# Shaping a nanobody interface on an SCP2 domain protein

A glutamate projects from a helix of the target, an SCP2 domain-containing protein from Bacillales, placing a negative charge between a nonpolar proline and methionine. The binder that covers this site is a nanobody.

Target sequence: MRFARPSTEEVFAMIDAALKHDPAAAKGKEGVYQFDLQGEDGGIFQMIIDENGGRAVKGAEKEPNVILILEADHFKDLVAKELNPTVAFMSGKLKIKGNMGLALKLQTLLNSVNF

Starting nanobody: QVQLVETGGGLVQPGGSLRLSCTASGFISNLQMMRWVRQAPGKGLEWLSGILIKTGLTTYADSVKGRFTISRDNAKNTLYLQMNSLQPDDTAVYFCAAYRPRGSIGGGPNEPREYWGQGTQVTVSS

The two are predicted to dock like this:
């Protein structure tokens, strides 16, 4: 028995594969979503959505339209549906800079990505 | 509780192939994903590949993409890793891991999210 929940890099690899597998899931949610993940196993990641679909990358490839700031463990909880995004925002676990309209679409987008 | 047992490790020459198996038992309903991770001598854990149970969608680390293939036989509850073109730096203990979110059916609030096998040794050497 070792550990650990999947690494942030692994989670974003799964998001990238899912977006490429089902481009229609990202329709209407175009934009550059940056994730500033804090703490252990943190880092900068982006979801980049255009009219043809989406992809996810490590690093800051494009100028973000919205920046989501949260602990890496909380992000993993959001993806695993163990943390409600509204609760995360209202409790201060998730901070948002930039385009709030895109931030609202992210919740729907993560729910559409079939894990 | 979930039990994972890896088999199929061994000694192989450079350029060779091996297929690892990982059989899951216990309360395996609602597992979200299964993964292969390795630990080379004196090094940390390196994630290799994963598969989402619901959709069958697979992912790979860049270091093994094109050489390793993950698959799952749902009827046997067995995860596989086909490893081709093995080189000496692939020498490691290979672990199977499974993930289940808290609060899912079959898991209580105190159940771990991650389950790990005990590993199987793969040695690539002349």
């Amino acid at each position: 028995m070792r550990f650990a929940r999947p690494s942030t890099e692994e989670v974003f690899a799964m998001i990238d594969a899912a977006l490429k597998h089902d481009p229609a899931a990202a329709k209407g949610k175009e934009g550059v979503y940056q994730f500033d993940l804090q703490g252990e196993d943190g880092g900068i990641f982006q979801m980049i959505i255009d009219e043809n679909g989406g992809r996810a990358v490590k690093g800051a490839e494009k100028e973000p339209n919205v920046i989501l700031i949260l602990e890496a463990d909380h992000f993993k909880d959001l993806v695993a549906k163990e943390l409600n995004p509204t609760v995360a925002f209202m409790s201060g676990k998730l901070k948002i800079k930039g385009n709030m309209g895109l931030a609202l679409k992210l919740q729907t987008l993560l729910n559409s990505v079939n894990f | 509780q979930v039990q994972l047992v890896e088999t199929g490790g061994g000694l192989v020459q450079p350029g060779g192939s091996l297929r690892l198996s990982c059989t899951a038992s216990g309360f395996i309903s609602n597992l979200q994903m299964m993964r292969w991770v390795r630990q080379a001598p004196g090094k940390g854990l390196e994630w290799l590949s994963g598969i989402l149970i619901k959709t069958g969608l697979t992912t790979y680390a860049d270091s093994v993409k094109g050489r390793f293939t993950i698959s799952r036989d749902n009827a046997k509850n067995t995860l596989y890793l086909q490893m081709n073109s093995l080189q000496p730096d692939d020498t490691a203990v290979y672990f199977c891991a499974a993930y289940r979110p808290r609060g899912s059916i079959g898991g209580g609030p105190n159940e771990p999210r991650e389950y790990w096998g005990q590993g199987t040794q793969v040695t690539v050497s002349s």

All structures and outcomes here are computed rather than measured, with each effect judged by comparing predicted interfaces. Each design is made from the template, the best sequence so far, and compared with it. Numbering is sequential along each chain and follows no antibody scheme.

At the start, binder R35 pairs with that glutamate, E10. The nanobody's CDR2 loop covers the target helix from A13 to H21 and the terminal N114 and F115, while CDR3 meets target R5, P6, D77 and E82.

## CDR2 and the surface around target E10

The first design, L52N, is disfavored by the calculation. The template's leucine lies against target M14 and F115, and with asparagine the nanobody cannot be placed reliably. A polar amide is probably a poorer cover for these hydrophobic side chains in this setting.

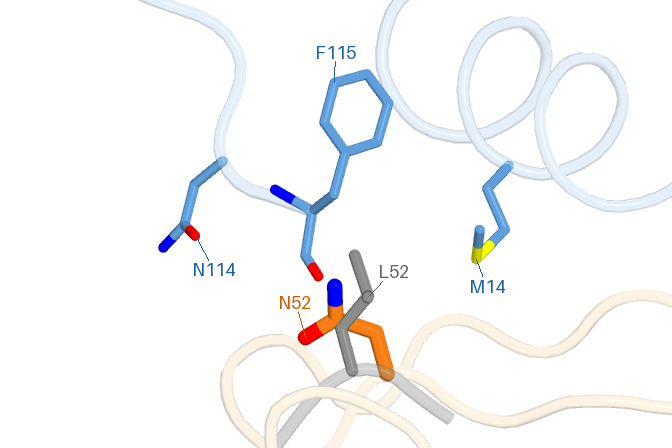
L52N beside target M14, N114 and F115, with the old side chain in gray, the new one in orange and target residues in blue. The close-ups each come from a single predicted structure, whose polar contacts are dashed; a bond that most other predictions lack is treated as absent in the text.

With L57G, predicted affinity falls. Binder L57 spans target A17, A18 and H21, whereas the glycine design has no dependable binding geometry. Removing the side chain likely uncovers the helix and loosens CDR2.

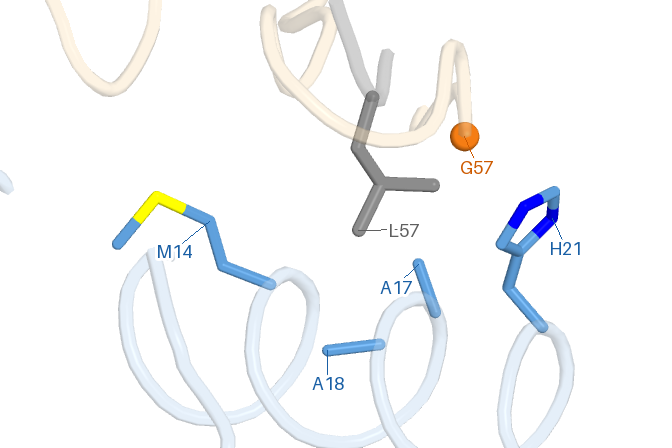
L57G near target M14, A17, A18 and H21.

Y99K + E114D is computed to be unfavorable. In CDR3, Y99 rests on target P6 and E114 on target R5. Trading the ring for a charge while shortening the acid leaves the complex uncertain, and either mutation could be responsible.

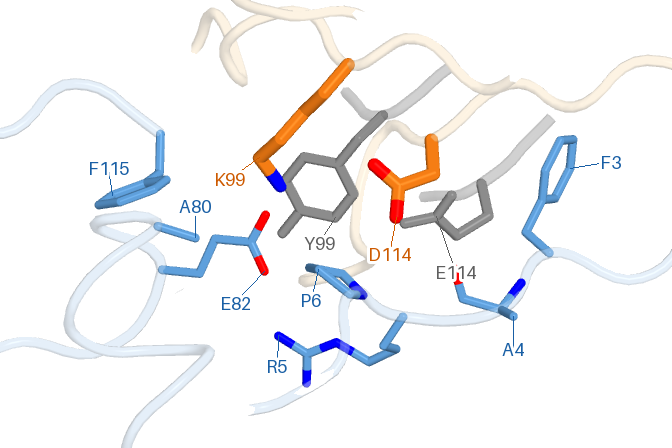
Y99K + E114D with target residues including R5, P6 and E82.

R35W, in CDR1, lowers predicted affinity. The arginine touches target P6 and forms a salt bridge with E10. Tryptophan is bulky and cannot supply that charge, which may be why no convincing complex emerges.

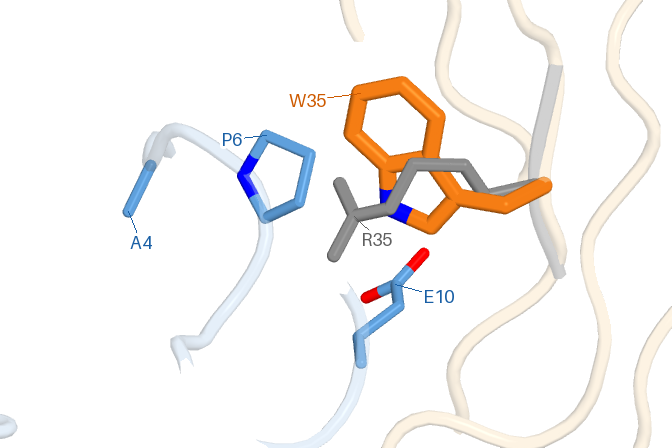
R35W laid onto the template's pose, with target A4, P6 and E10.

Q32K + L52N is strongly favored by the calculation and becomes the template. Binder Q32 only grazes target F115, but K32 lies against it. Binder N52 gives up F115, keeps M14 and hydrogen bonds to the backbone of target N114. Elsewhere, framework W47 and F95 reach target E9 and M1, respectively, and binder M33 leaves M14.

Because L52N alone is unfavorable, K32 makes the difference when asparagine is present, perhaps by taking over F115 with its long aliphatic stem. Whether Q32K would help alone is untested.

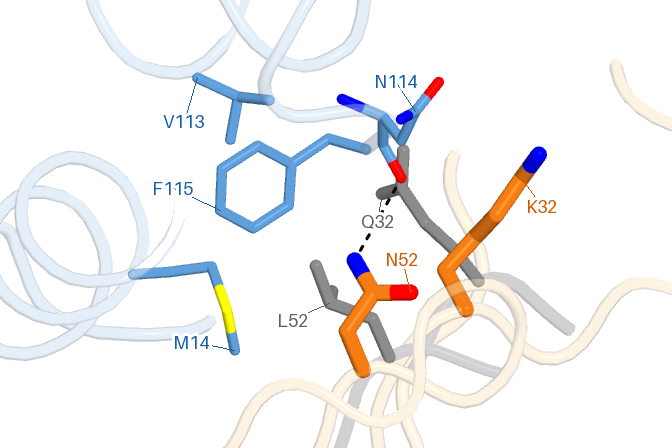
Q32K + L52N beside target M14, V113, N114 and F115.

Predicted affinity falls sharply with L57I. Leucine's fit along target A17, A18 and H21 gives way to an unresolved binding mode. Since glycine and the equally hydrophobic isoleucine are both disfavored, this patch seems to select for leucine's shape.

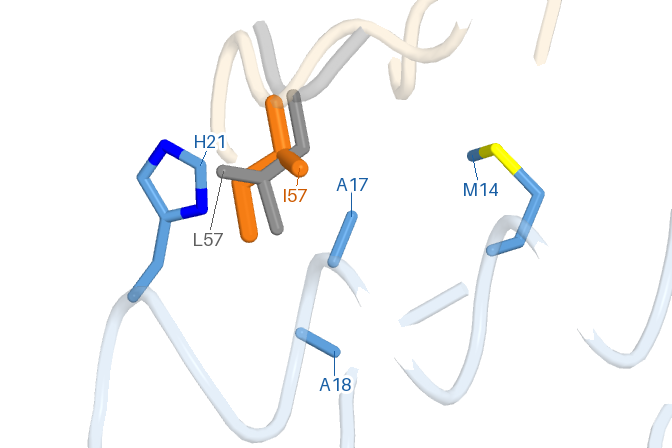
L57I against target M14, A17, A18 and H21.

## CDR3 and the acidic residues of the site

R102N is computed to be very unfavorable. Binder R102 makes a backbone hydrogen bond to target E82, and the asparagine design cannot be positioned with confidence. Asparagine has the same backbone, so that bond alone does not explain the result.

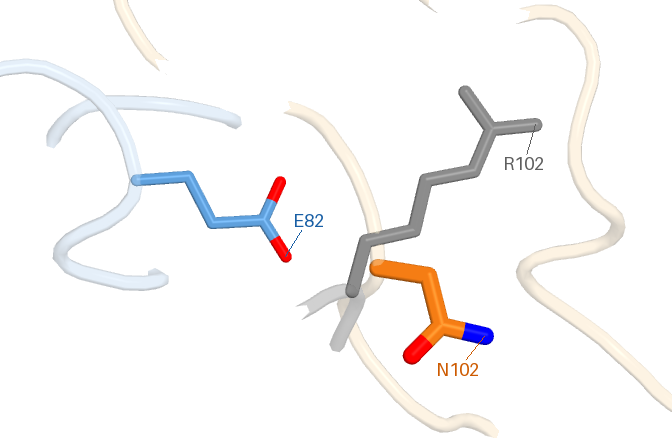
R102N next to target E82.

With I105G, predicted affinity rises, and the mutation is carried forward. Neither residue makes lasting contact with the target, so the contacts offer no explanation. Glycine may let CDR3 bend more comfortably.

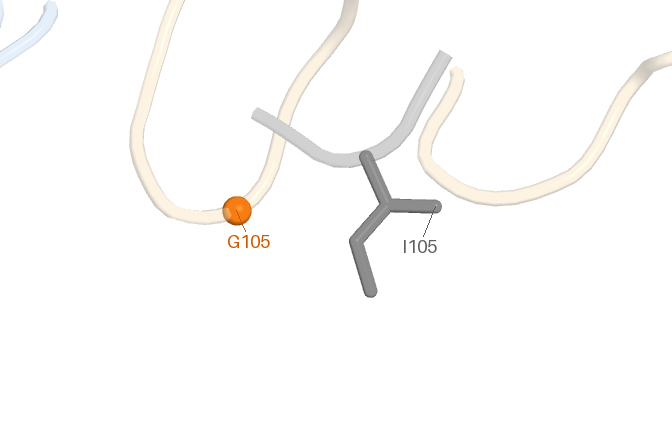
I105G, with the old binder laid onto the new pose and no target residue near enough to draw.

R35K is favored by the calculation and joins the template. Lysine keeps the salt bridge to target E10 and lies against that residue instead of P6. Binder W47 loses its hydrogen bond to E10, while binder E114 gains contact with P6 and sits near the like charge of E10. Taken with R35W, this suggests that the position needs a positive charge and prefers a slim one.

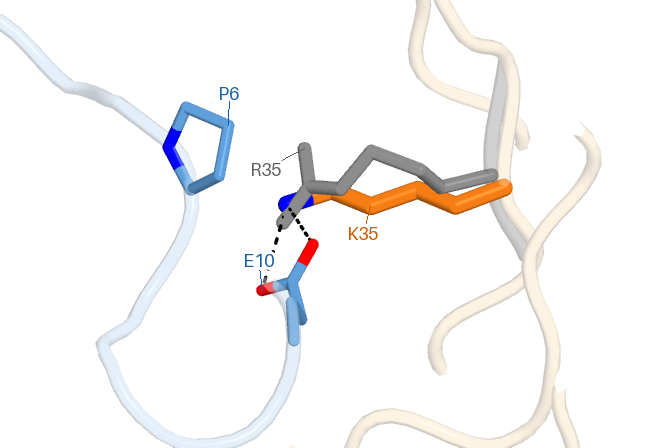
R35K with target P6 and E10.

## The target's termini and helix face

N52L + R102F is strongly disfavored. Leucine retains target M14 but cannot hydrogen bond to N114 through its side chain. Phenylalanine keeps the backbone bond to target E82 and leans on that residue instead of F3. Among other shifts, binder M33 loses target F115 as binder Y99 gains it. The cost cannot be assigned to either mutation alone.

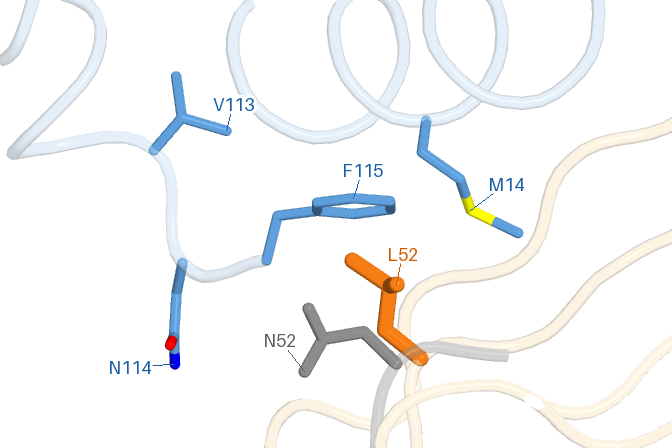
N52L beside target M14, V113, N114 and F115.

N110Q brings a large fall in predicted affinity. The asparagine merely brushes target F3, and glutamine has no stable partner. However, binder N52 loses its bond to target N114, and binder R113 loses its packing against target R5 and its salt bridge to D77. A peripheral residue may therefore matter by holding the loop in shape.

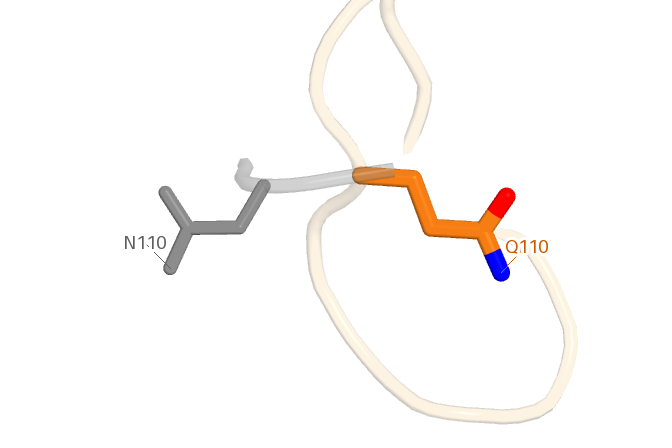
N110Q, with the old binder overlaid on the new pose and no target residue within drawing range.

E114D, now on its own, is computed to be highly unfavorable. The binder's glutamate runs along target A4, R5 and P6, and aspartate yields no trustworthy complex. The charge is unchanged, so the missing methylene probably supplies necessary reach.

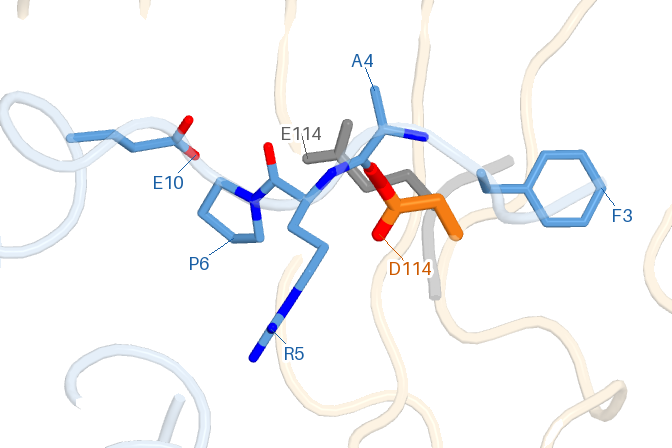
E114D alongside target F3, A4, R5, P6 and E10.

The calculation strongly disfavors T59S. Threonine touches target A13 and M14, while serine reaches only A13. Binder N52 also loses M14, and binder W47 loses target E9. The threonine methyl group appears to help seat this whole face on the helix.

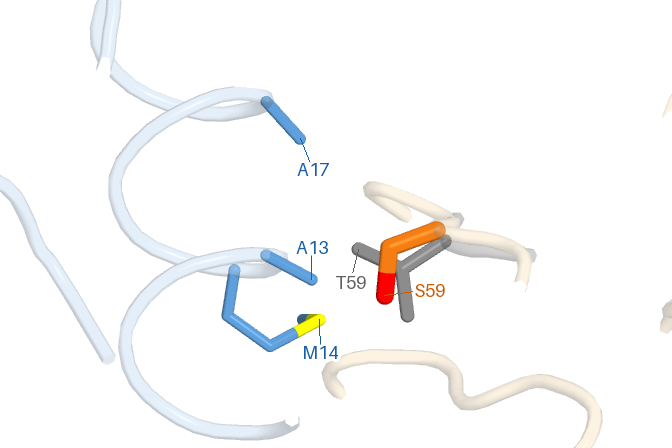
T59S over target A13, M14 and A17.

## The loops around target R5, P6 and E82

With R113D, predicted affinity falls steeply. Despite lying against the like-charged target R5, the arginine forms salt bridges with target D77 and E82. Aspartate would be expected to repel these acids, and the design finds no well-defined placement.

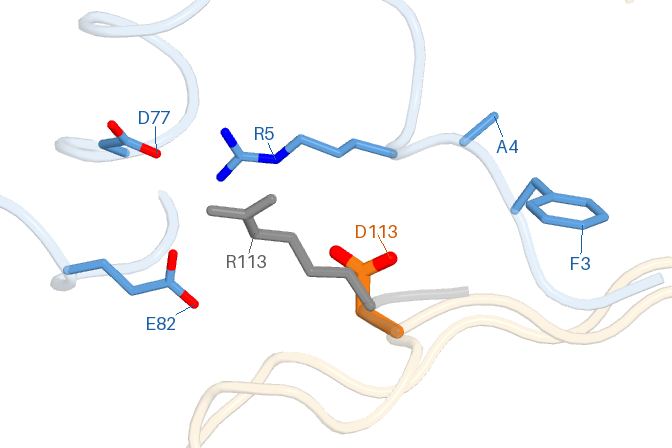
R113D among target F3, A4, R5, D77 and E82.

K32R + R102K is heavily disfavored, although it conserves charge. Binder R32 stays on target F115 and adds a hydrogen bond to its backbone. Binder K102 keeps the backbone bond to target E82 but leaves F3, and binder R113 and E114 lose their packing against target R5 and P6, respectively. These losses may outweigh the new bond, though neither mutation is isolated.

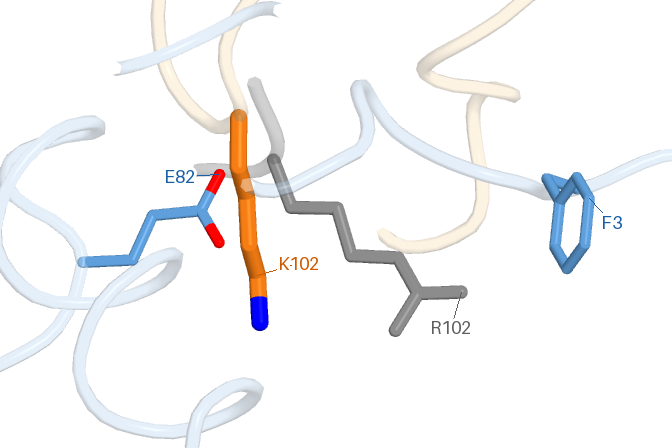
R102K with target F3 and E82.

R102I + E114D is computed to be far less favorable than the template. The original residues together cover target F3 through P6, and their replacements leave the binding mode in doubt. E114D is already very costly alone, so little can be concluded about isoleucine.

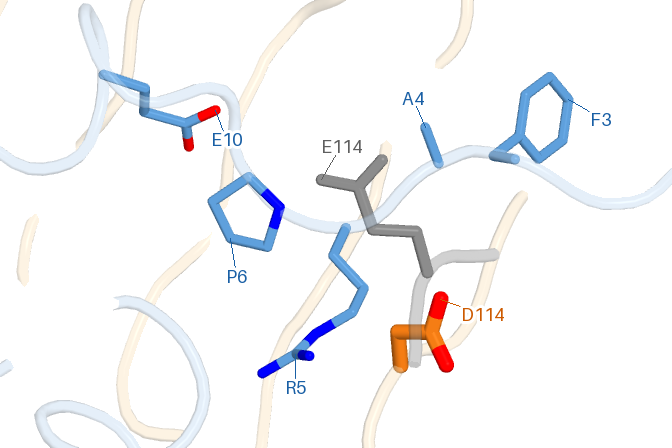
E114D near target F3, A4, R5, P6 and E10.

Y99D greatly reduces predicted affinity. Tyrosine rests on target P6, a common pairing of an aromatic ring with proline, and the aspartate design has no reliable orientation. A small acid probably provides too little nonpolar surface.

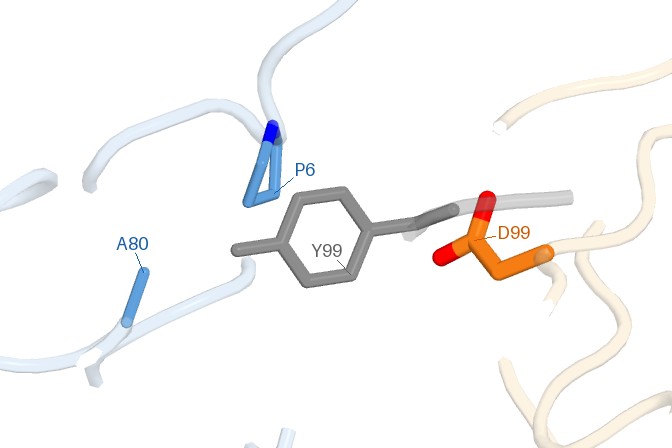
Y99D beside target P6 and A80.

M33Y + P101W is strongly disfavored by the calculation. Binder M33 touches target M14 and F115, whereas tyrosine touches P6 and M14 and hydrogen bonds to E10. Binder P101 only skims target A80 and E82, while tryptophan covers P6, A80 and F115. Meanwhile binder K32 loses F115 and binder W47 loses E9. The larger rings may displace more useful contacts, but their separate effects are unknown.

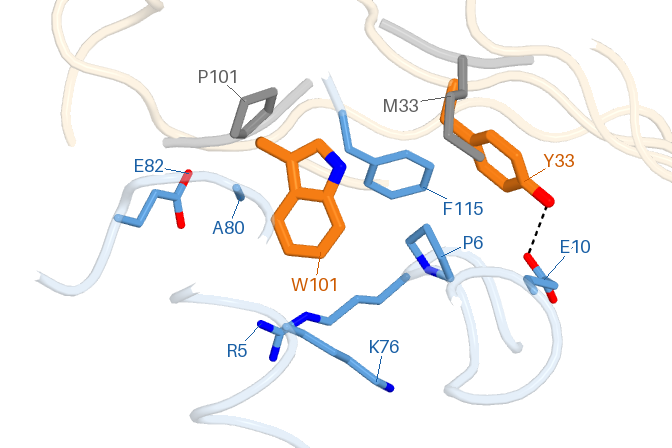
M33Y + P101W with target residues including P6, E10, A80 and F115.

## The whole interface

The best design carries Q32K + R35K + L52N + I105G. It is strongly favored over the starting nanobody, and its interface is predicted with confidence.

Final nanobody: QVQLVETGGGLVQPGGSLRLSCTASGFISNLKMMKWVRQAPGKGLEWLSGINIKTGLTTYADSVKGRFTISRDNAKNTLYLQMNSLQPDDTAVYFCAAYRPRGSGGGGPNEPREYWGQGTQVTVSS

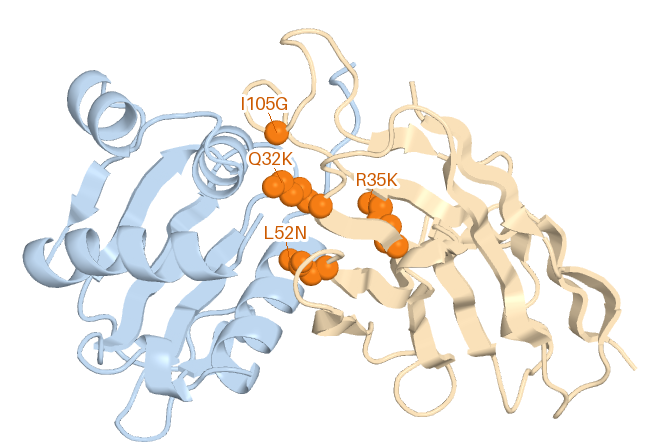
The final complex, with the target in pale blue, the binder in pale orange and the side chains of Q32K + R35K + L52N + I105G as orange spheres.

The predictions favor a binder that meets the target's acids with positive charges: K35 opposite target E10, and R113 opposite D77 and E82. At the target's C-terminus, they favor binder K32 against F115 together with N52 bonding to the backbone of N114. Along the helix, they prefer closely fitted shapes, with binder L57 on A18 and H21 and binder T59 on A13 and M14.

On the target's N-terminal loop, the preferred binder residues are an aromatic Y99 over P6, a full-length E114 along A4 to P6, and R102 between F3 and the more distant E82. Away from steady contact, CDR3 fares better with glycine at 105 and asparagine at 110.

The calculations argue against acids at binder positions 99 and 113, tryptophan at 35, paired large rings at 33 and 101, and trimming the side chains at 57, 59 or 114. Even a conservative mutation, or one that adds a hydrogen bond, can lower predicted affinity here, so each is best judged by its effect on the whole interface.